The target is an HNH domain-containing protein from bacteria.

Target sequence: MIPKVKRIRLKGVALKKLCEAVYDRDSGLCVNCSRFVEPGVKPHHEPLKSQGGQDRLEDMAMLCNDCHYLRHNAAEGVVIGQKVKAYLSTKYDHQE

Starting nanobody, numbered sequentially along its chain: QVQLQESGGGLEQAGDSLRLSCAASGLTFSGSGMGWFRQAPGKEREFVAYILLDDGVTYYTNSVKGRFTISRDNAKNTVYLQMNSLKPEDTAVYYCARRAWYYLGGRLRLEHYWGQGTQVTVSS

Modelled complex:
Amino acid sequence: MIPKVKRIRLKGVALKKLCEAVYDRDSGLCVNCSRFVEPGVKPHHEPLKSQGGQDRLEDMAMLCNDCHYLRHNAAEGVVIGQKVKAYLSTKYDHQE
Amino acid sequence: QVQLQESGGGLEQAGDSLRLSCAASGLTFSGSGMGWFRQAPGKEREFVAYILLDDGVTYYTNSVKGRFTISRDNAKNTVYLQMNSLKPEDTAVYYCARRAWYYLGGRLRLEHYWGQGTQVTVSS
């Protein structure tokens, strides 16, 4: 079976490659604290998925478990989110 | 305190092979994995290869897939990086990395450890 080029293959293989590309772009290091992140950890979305973050390189970055937890559960998580957004801006032009 | 000791670095020519070793010692505890990062002059440290110690699942950065192989000897708390078809772009200090449980103050914590690094130089 030949899946539709963009929809089916992009969902399966493209999603796996996206996560690998985020890990490789971030050099396997947490964007907030620079500790290494084990491969296979799911990338963090910034902005958060609930706030419109998409499955794309420009919205995703590696965070270690501690920083990811703080981003979702603590007041200082706002600063972590700002740092991730700033980091992604250095990699991509987020302005039109 | 966990100690990581790398060995096997050296000067090679492009196309050659080299094998790195990293032995973990110190307080005995289980860990989730071990692997290798590298840092070339003027660049940030980057992921190379990693192996999960419980199931042996391996991970590689794209630029080394098919050329480098990570393996483990759990009895010796040692991982190996076999580097074949070396390229000048592989020139870097190679750091062993380990994530392991550490017992402190009556609690287990998951901690990150780096080795001292071993230089690999590949001339064209």
């Amino acid at each position: 079976m030949i899946p539709k080029v963009k929809r089916i293959r992009l969902k399966g293989v493209a999603l796996k490659k996206l996560c690998e590309a985020v890990y490789d772009r971030d050099s396997g290091l947490c964007v907030n604290c620079s500790r290494f992140v084990e491969p296979g950890v799911k990338p963090h979305h910034e902005p958060l998925k609930s706030q419109g973050g998409q499955d794309r390189l420009e919205d995703m970055a590696m965070l270690c478990n501690d920083c990811h937890y703080l981003r979702h559960n603590a007041a200082e998580g706002v600063v972590i989110g700002q740092k991730v957004k700033a980091y992604l801006s250095t990699k991509y032009d987020h302005q039109e | 305190q966990v100690q990581l000791q790398e060995s096997g670095g050296g000067l090679e020519q492009a196309g050659d092979s080299l094998r790195l070793s990293c032995a973990a010692s110190g307080l005995t505890f289980s860990g989730s994995g071990m692997g290798w990062f590298r840092q070339a002059p003027g660049k940030e440290r980057e992921f190379v290869a990693y192996i999960l110690l419980d199931d042996g699942v391996t991970y590689y950065t794209n630029s080394v897939k098919g050329r480098f192989t990570i393996s483990r000897d759990n009895a010796k708390n040692t991982v190996y990086l076999q580097m074949n078809s070396l390229k000048p772009e592989d020139t870097a200090v190679y750091y062993c990395a380990r994530r392991a449980w550490y017992y402190l103050g009556g609690r287990l914590r998951l901690e990150h450890y780096w080795g001292q690094g071993t230089q690999v130089t590949v001339s064209s």

All structures and binding effects here are computed predictions rather than laboratory measurements.

Q: What does swapping the binder's Y50F/R98Y, in CDR2 and CDR3, do?

A: It comes out far behind in the prediction. Y50 lies against target F36, E38 and P39 and hydrogen-bonds to E38, while R98 only grazes F36. Phenylalanine lacks the hydroxyl for that bond, a possible cause, but the variant cannot be placed reliably on the target.

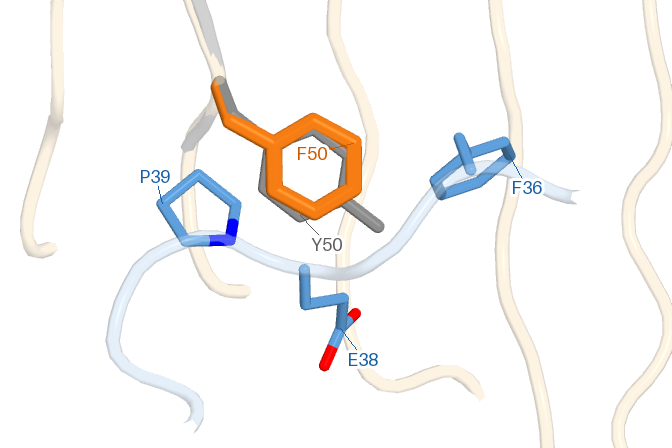
Y50F overlaid on the parent's pose near target F36, E38 and P39, with the old side chain gray, the new orange and the target blue. Dashes in these pictures mark polar contacts in a single prediction; some don't hold up in repeat predictions, and the text doesn't count them.

Q: How does R98N/R99V, in CDR3, fare?

A: It is expected to reduce affinity greatly. R99 rests against target F36 and E38, and valine offers that glutamate no polar partner. With no dependable modelled complex, the swap at 98 cannot be excluded as the cause.

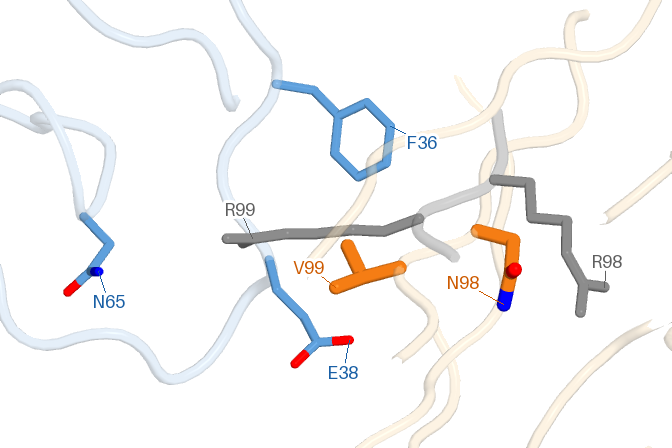
R98N/R99V near target F36, E38 and N65.

Q: What about S32N/Y59M, in CDR1 and CDR2?

A: This pair falls far behind in the prediction. S32 hydrogen-bonds to target E38, and Y59 leans on target P39. Aromatic rings pack well against proline, so methionine may be a poor substitute, though the new contacts are uncertain.

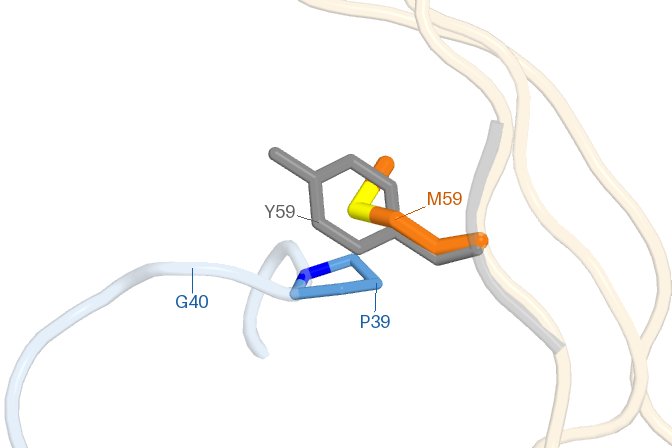
Y59M overlaid on the parent's pose near target P39 and G40.

Q: What follows from V57A/H112L, in CDR2 and CDR3?

A: A large reduction in affinity is expected. V57 has no lasting contact, whereas H112 touches target R35 and F36 and hydrogen-bonds to the F36 backbone. Leucine's side chain cannot make that bond, which may explain why no convincing complex emerges.

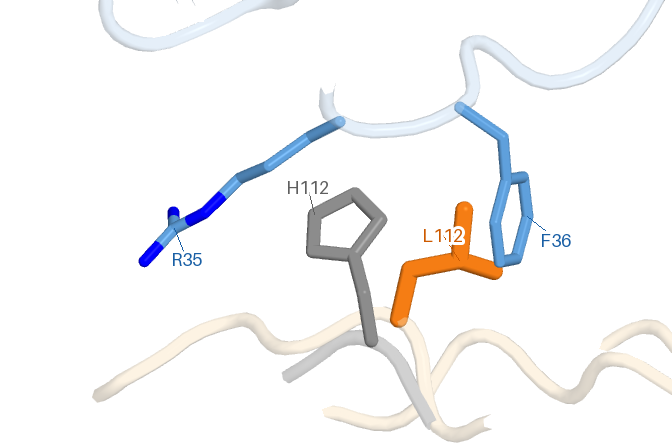
H112L overlaid on the parent's pose near target R35 and F36.

Q: How does Y59N/Y113F, in the same loops, compare?

A: It comes out far behind in the prediction, without a reliable placement. Y113 only brushes target F36, so losing the Y59 ring against target P39 seems the likelier cause.

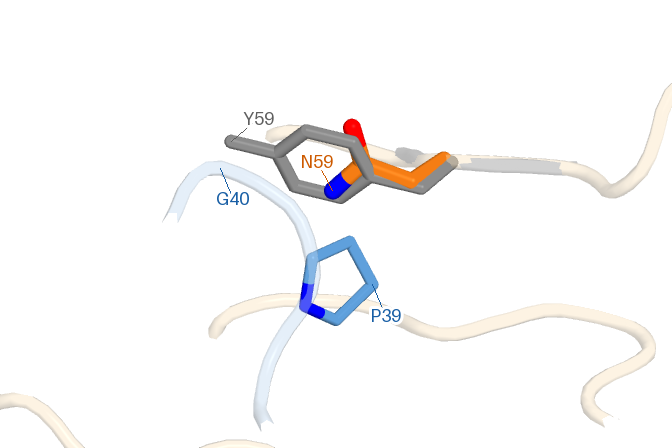
Y59N overlaid on the parent's pose near target P39 and G40.

Q: What happens with R99S/L110E, in CDR3?

A: It comes out ahead in the prediction and becomes the parent sequence. S99 keeps contact with target F36 and hydrogen-bonds to E38, where arginine only packed. Unlike the unengaged L110, E110 forms a backbone hydrogen bond with target R35, although its charge sits near the like-charged E38.

Elsewhere, binder R107 gains a salt bridge to target D66 and packing against Y69, while binder W114 leaves target L29. The small serine may let the loop settle differently, but neither swap is tested alone.

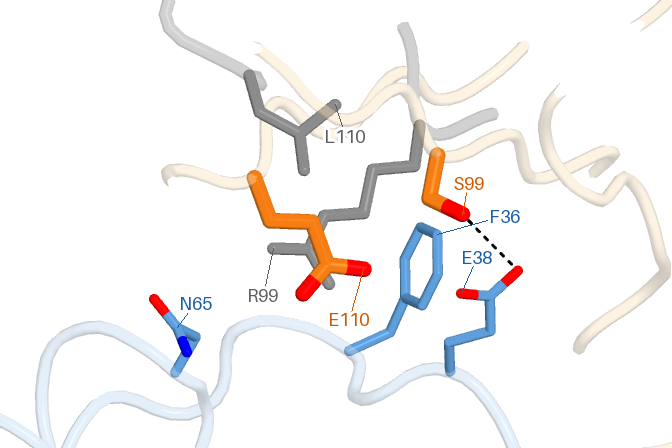
R99S/L110E near target F36, E38 and N65.

Q: What does Y50E/R109W do in CDR2 and CDR3?

A: It is expected to reduce affinity sharply. Y50 covers target F36, E38 and P39, and R109 forms a salt bridge with target D66. The new arrangement is uncertain, but putting an acid beside E38 and removing a partner of D66 could both be costly.

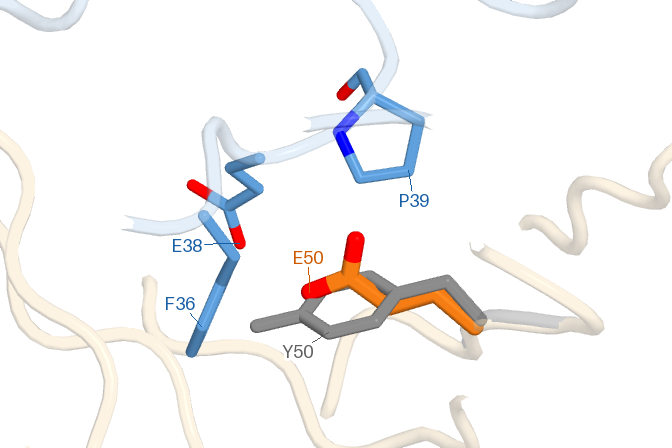
Y50E overlaid on the parent's pose near target F36, E38 and P39.

Q: And Y59N/Y113K?

A: The prediction puts it far behind, with no trustworthy complex. Y59 now rests on target P39 and G40, while Y113 still only skims F36. Y59N has fared badly alongside different swaps at 113, which points toward its lost ring without proving it.

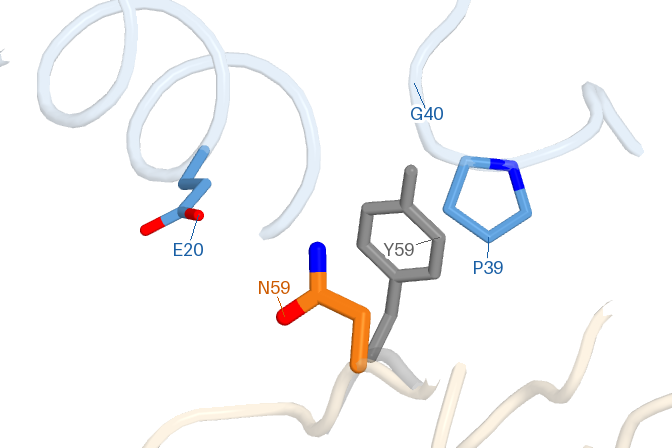
Y59N overlaid on the parent's pose near target E20, P39 and G40.

Q: Where does S32K/R98H land?

A: It comes out about level in the prediction and is not kept. K32 turns a glancing contact with target E38 into packing and a salt bridge, while position 98 remains marginal. The gain may be offset as binder R107 loses target D66 and Y69, and binder Y59 loses target G40.

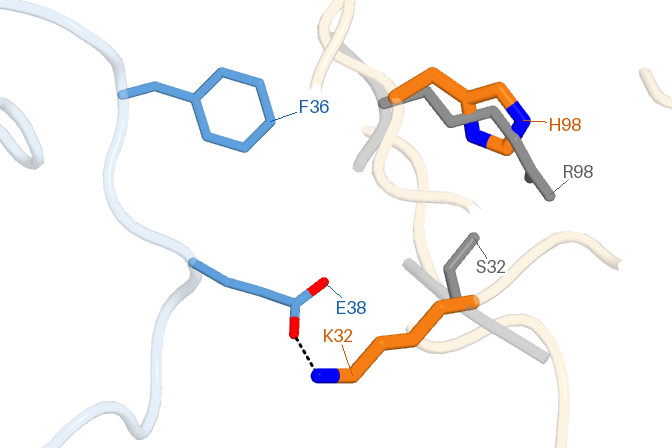
S32K/R98H near target F36 and E38.

Q: What is the effect of W101V/Y113D, in CDR3?

A: Much reduced affinity is expected. W101 lies against target N65, and Y113 at the edge of target F36. Valine shortens the reach and aspartate adds negative charge near an acidic surface, but without a reliable complex either explanation is tentative.

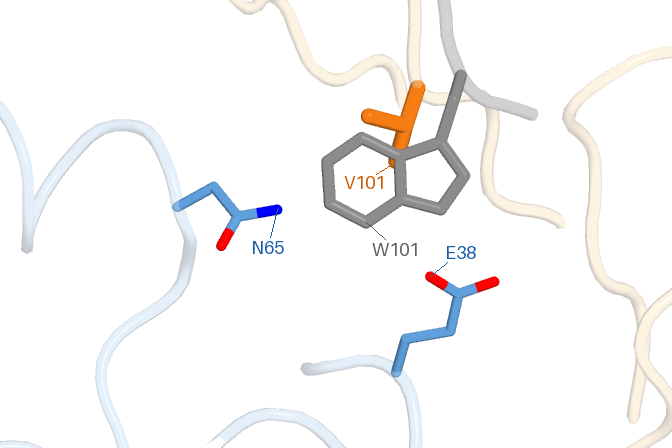
W101V near target E38 and N65.

Q: How about A100L/H112L, also in CDR3?

A: It ends far behind in the prediction and cannot be placed with confidence. A100 has no persistent contact, but H112 touches target R35 and F36, here hydrogen-bonding to R35. Leucine again removes a polar group, though added bulk at 100 could also disturb the loop.

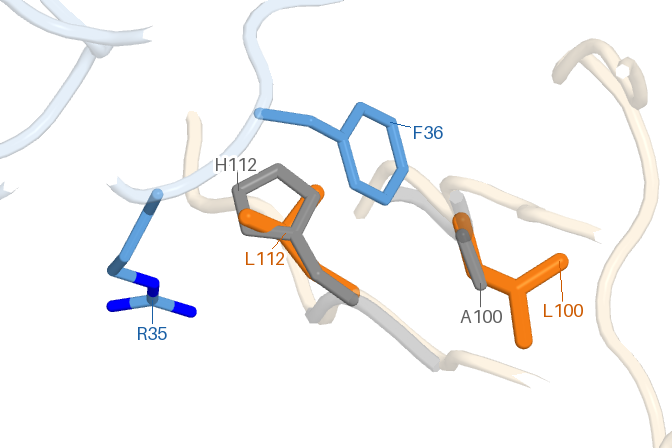
A100L/H112L near target R35 and F36.

Q: What does Y50F/Y59H do to CDR2?

A: It is expected to reduce affinity greatly. F50 retains packing against target F36, E38 and P39, while H59 keeps target P39 but loses G40. These modest contact changes do not explain so large a drop.

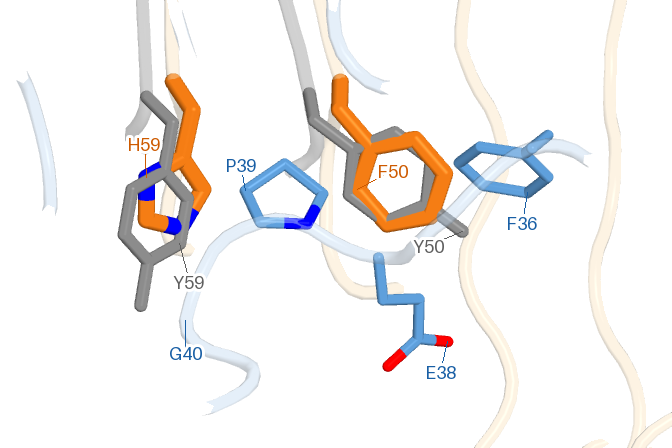
Y50F/Y59H near target F36, E38, P39 and G40.

Q: How does W101R/E110W compare?

A: It is expected to enhance affinity and becomes the parent sequence. R101 gives up the contact with target N65 and finds no stable partner. W110 trades the backbone bond with target R35 for packing against E38 and N65. Removing negative charge near E38 may help, as may the added positive charge.

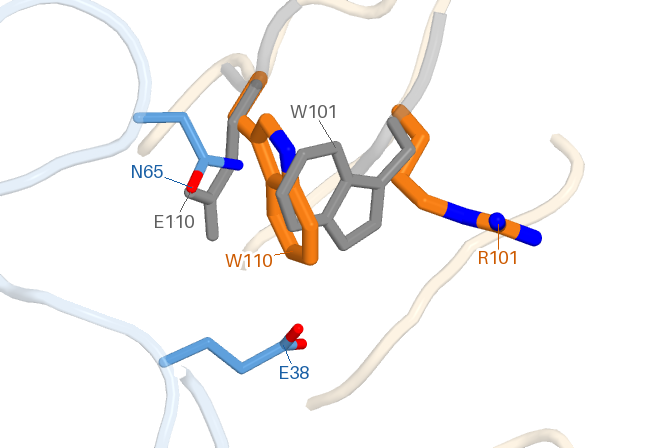
W101R/E110W near target E38 and N65.

Q: What comes of Y59W/R109Q?

A: It comes out behind in the prediction. W59 preserves packing against target P39 and G40, but Q109 scarcely reaches target D66, and binder L52 loses target E38. The missing salt bridge to D66 is a plausible cause.

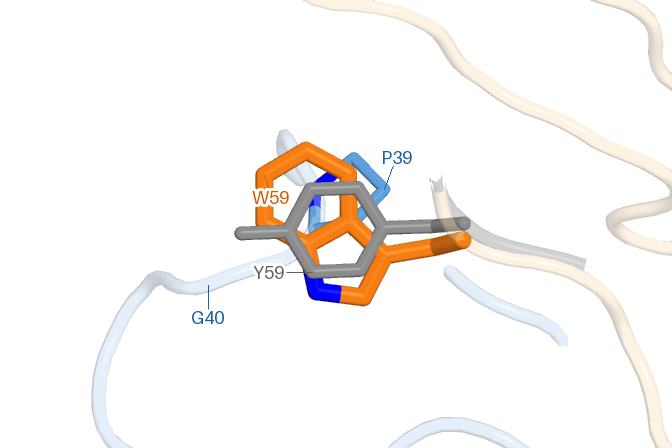
Y59W near target P39 and G40.

Q: How does S32A/S99H fare?

A: Reduced affinity is expected. Both serines hydrogen-bond to target E38, whereas A32 loses contact and H99 only packs against target F36 and E38. Binder H112 gains a bond to E38 as binder L52 loses touch with it, apparently too little to replace the small hydroxyls.

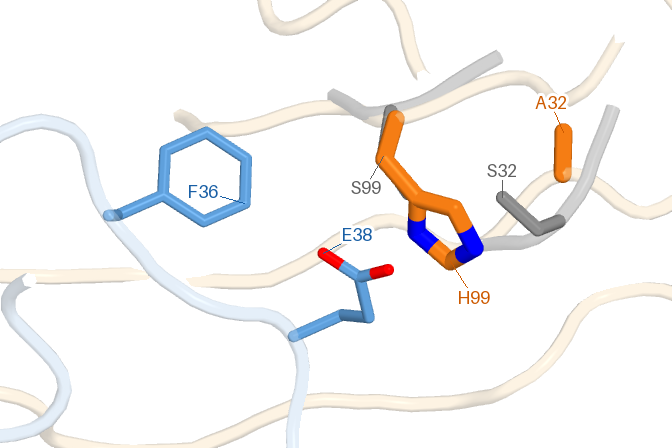
S32A/S99H near target F36 and E38.

Q: What about R109N/H112I?

A: This variant falls far behind in the prediction. N109 replaces the salt bridge to target D66 with a hydrogen bond, and I112 touches target F36 as histidine did. In the binder's framework, F37 loses target G28 and L29, and F47 loses its backbone bond to target S27, suggesting a wider shift.

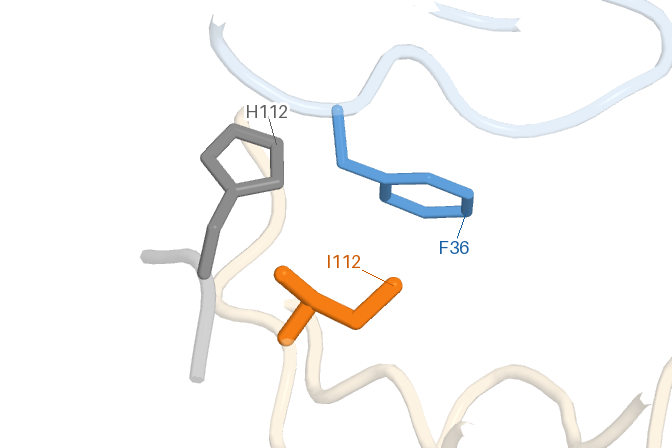
H112I near target F36.

Q: What happens with W110E/H112Q?

A: It comes out ahead in the prediction and is the new parent sequence. Where H112 only touched target F36, Q112 also meets R35 and hydrogen-bonds to the F36 backbone. E110 exchanges packing against target E38 and N65 for the backbone bond with R35, despite the nearby like charge.

Binder Y50 regains its bond to target E38, while binder L52 loses that contact. Glutamine's flexible amide seems suited to the exposed backbone, though its contribution is not isolated.

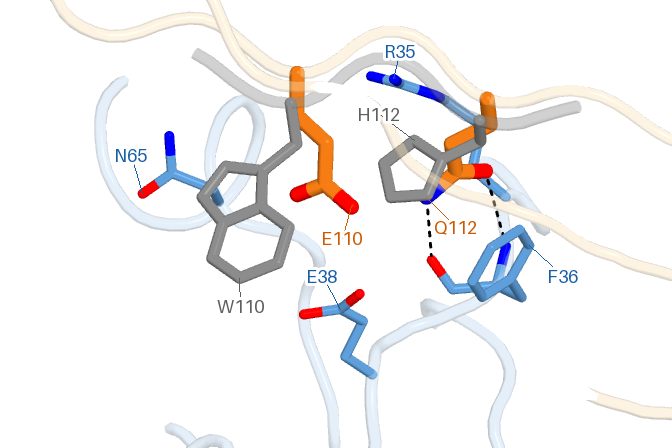
W110E/H112Q near target R35, F36, E38 and N65.

Q: Where does V57A/E110L land?

A: Affinity is expected to stay about the same, and the parent sequence stands. Position 57 remains unengaged. L110 keeps the backbone bond with target R35 and packs against E38 without repulsion, but binder G33 and Y50 lose their bonds to E38, perhaps cancelling the benefit.

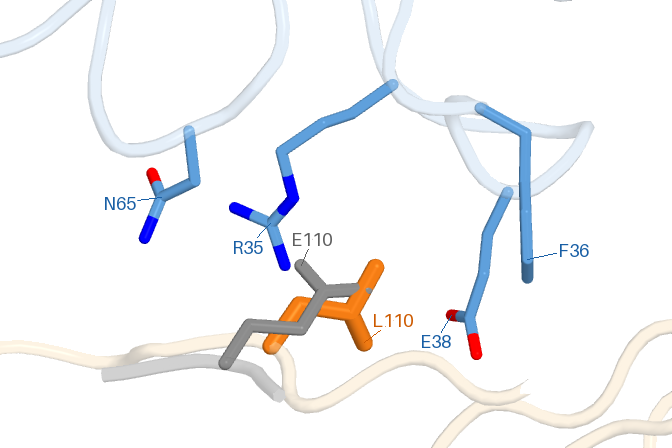
E110L near target R35, F36, E38 and N65.

The best design carries R99S/W101R/L110E/H112Q and comes out far ahead of the start in the prediction: QVQLQESGGGLEQAGDSLRLSCAASGLTFSGSGMGWFRQAPGKEREFVAYILLDDGVTYYTNSVKGRFTISRDNAKNTVYLQMNSLKPEDTAVYYCARSARYYLGGRLREEQYWGQGTQVTVSS

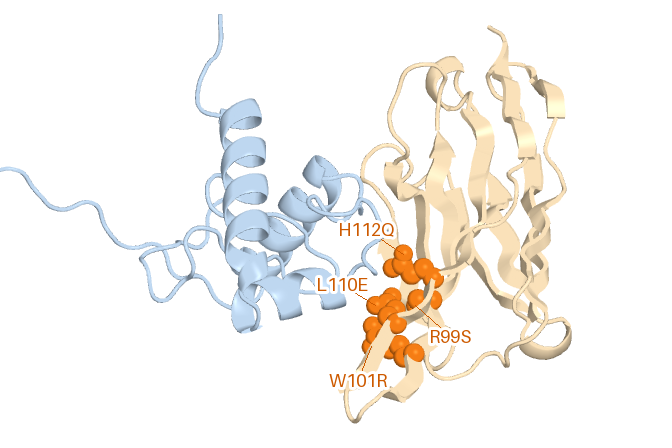
The final complex, with the target pale blue, the binder pale orange and side chains that differ from the start as orange spheres.

The predictions favor aromatic packing over the target loop around F36 and P39, supplied by binder Y50 and Y59 and framework F37, F47 and W114. Framework T61 and N62, never swapped, hydrogen-bond to target D24. Target E38 suits polar or positive partners: in the final model it bonds to the binder's G33 backbone and Y50, forms a salt bridge with R101, and has the small S99 beside it.

They also favor arginines at binder 107 and 109 facing target D66, and a hydrogen-bonding side chain such as glutamine at 112 beside the target F36 backbone. Binder 110 is more tolerant, accepting glutamate, leucine or tryptophan. Although all the evidence comes from paired swaps, the predictions argue against replacing binder Y50, Y59 or R109, placing valine or histidine at 99, or putting leucine or isoleucine at 112.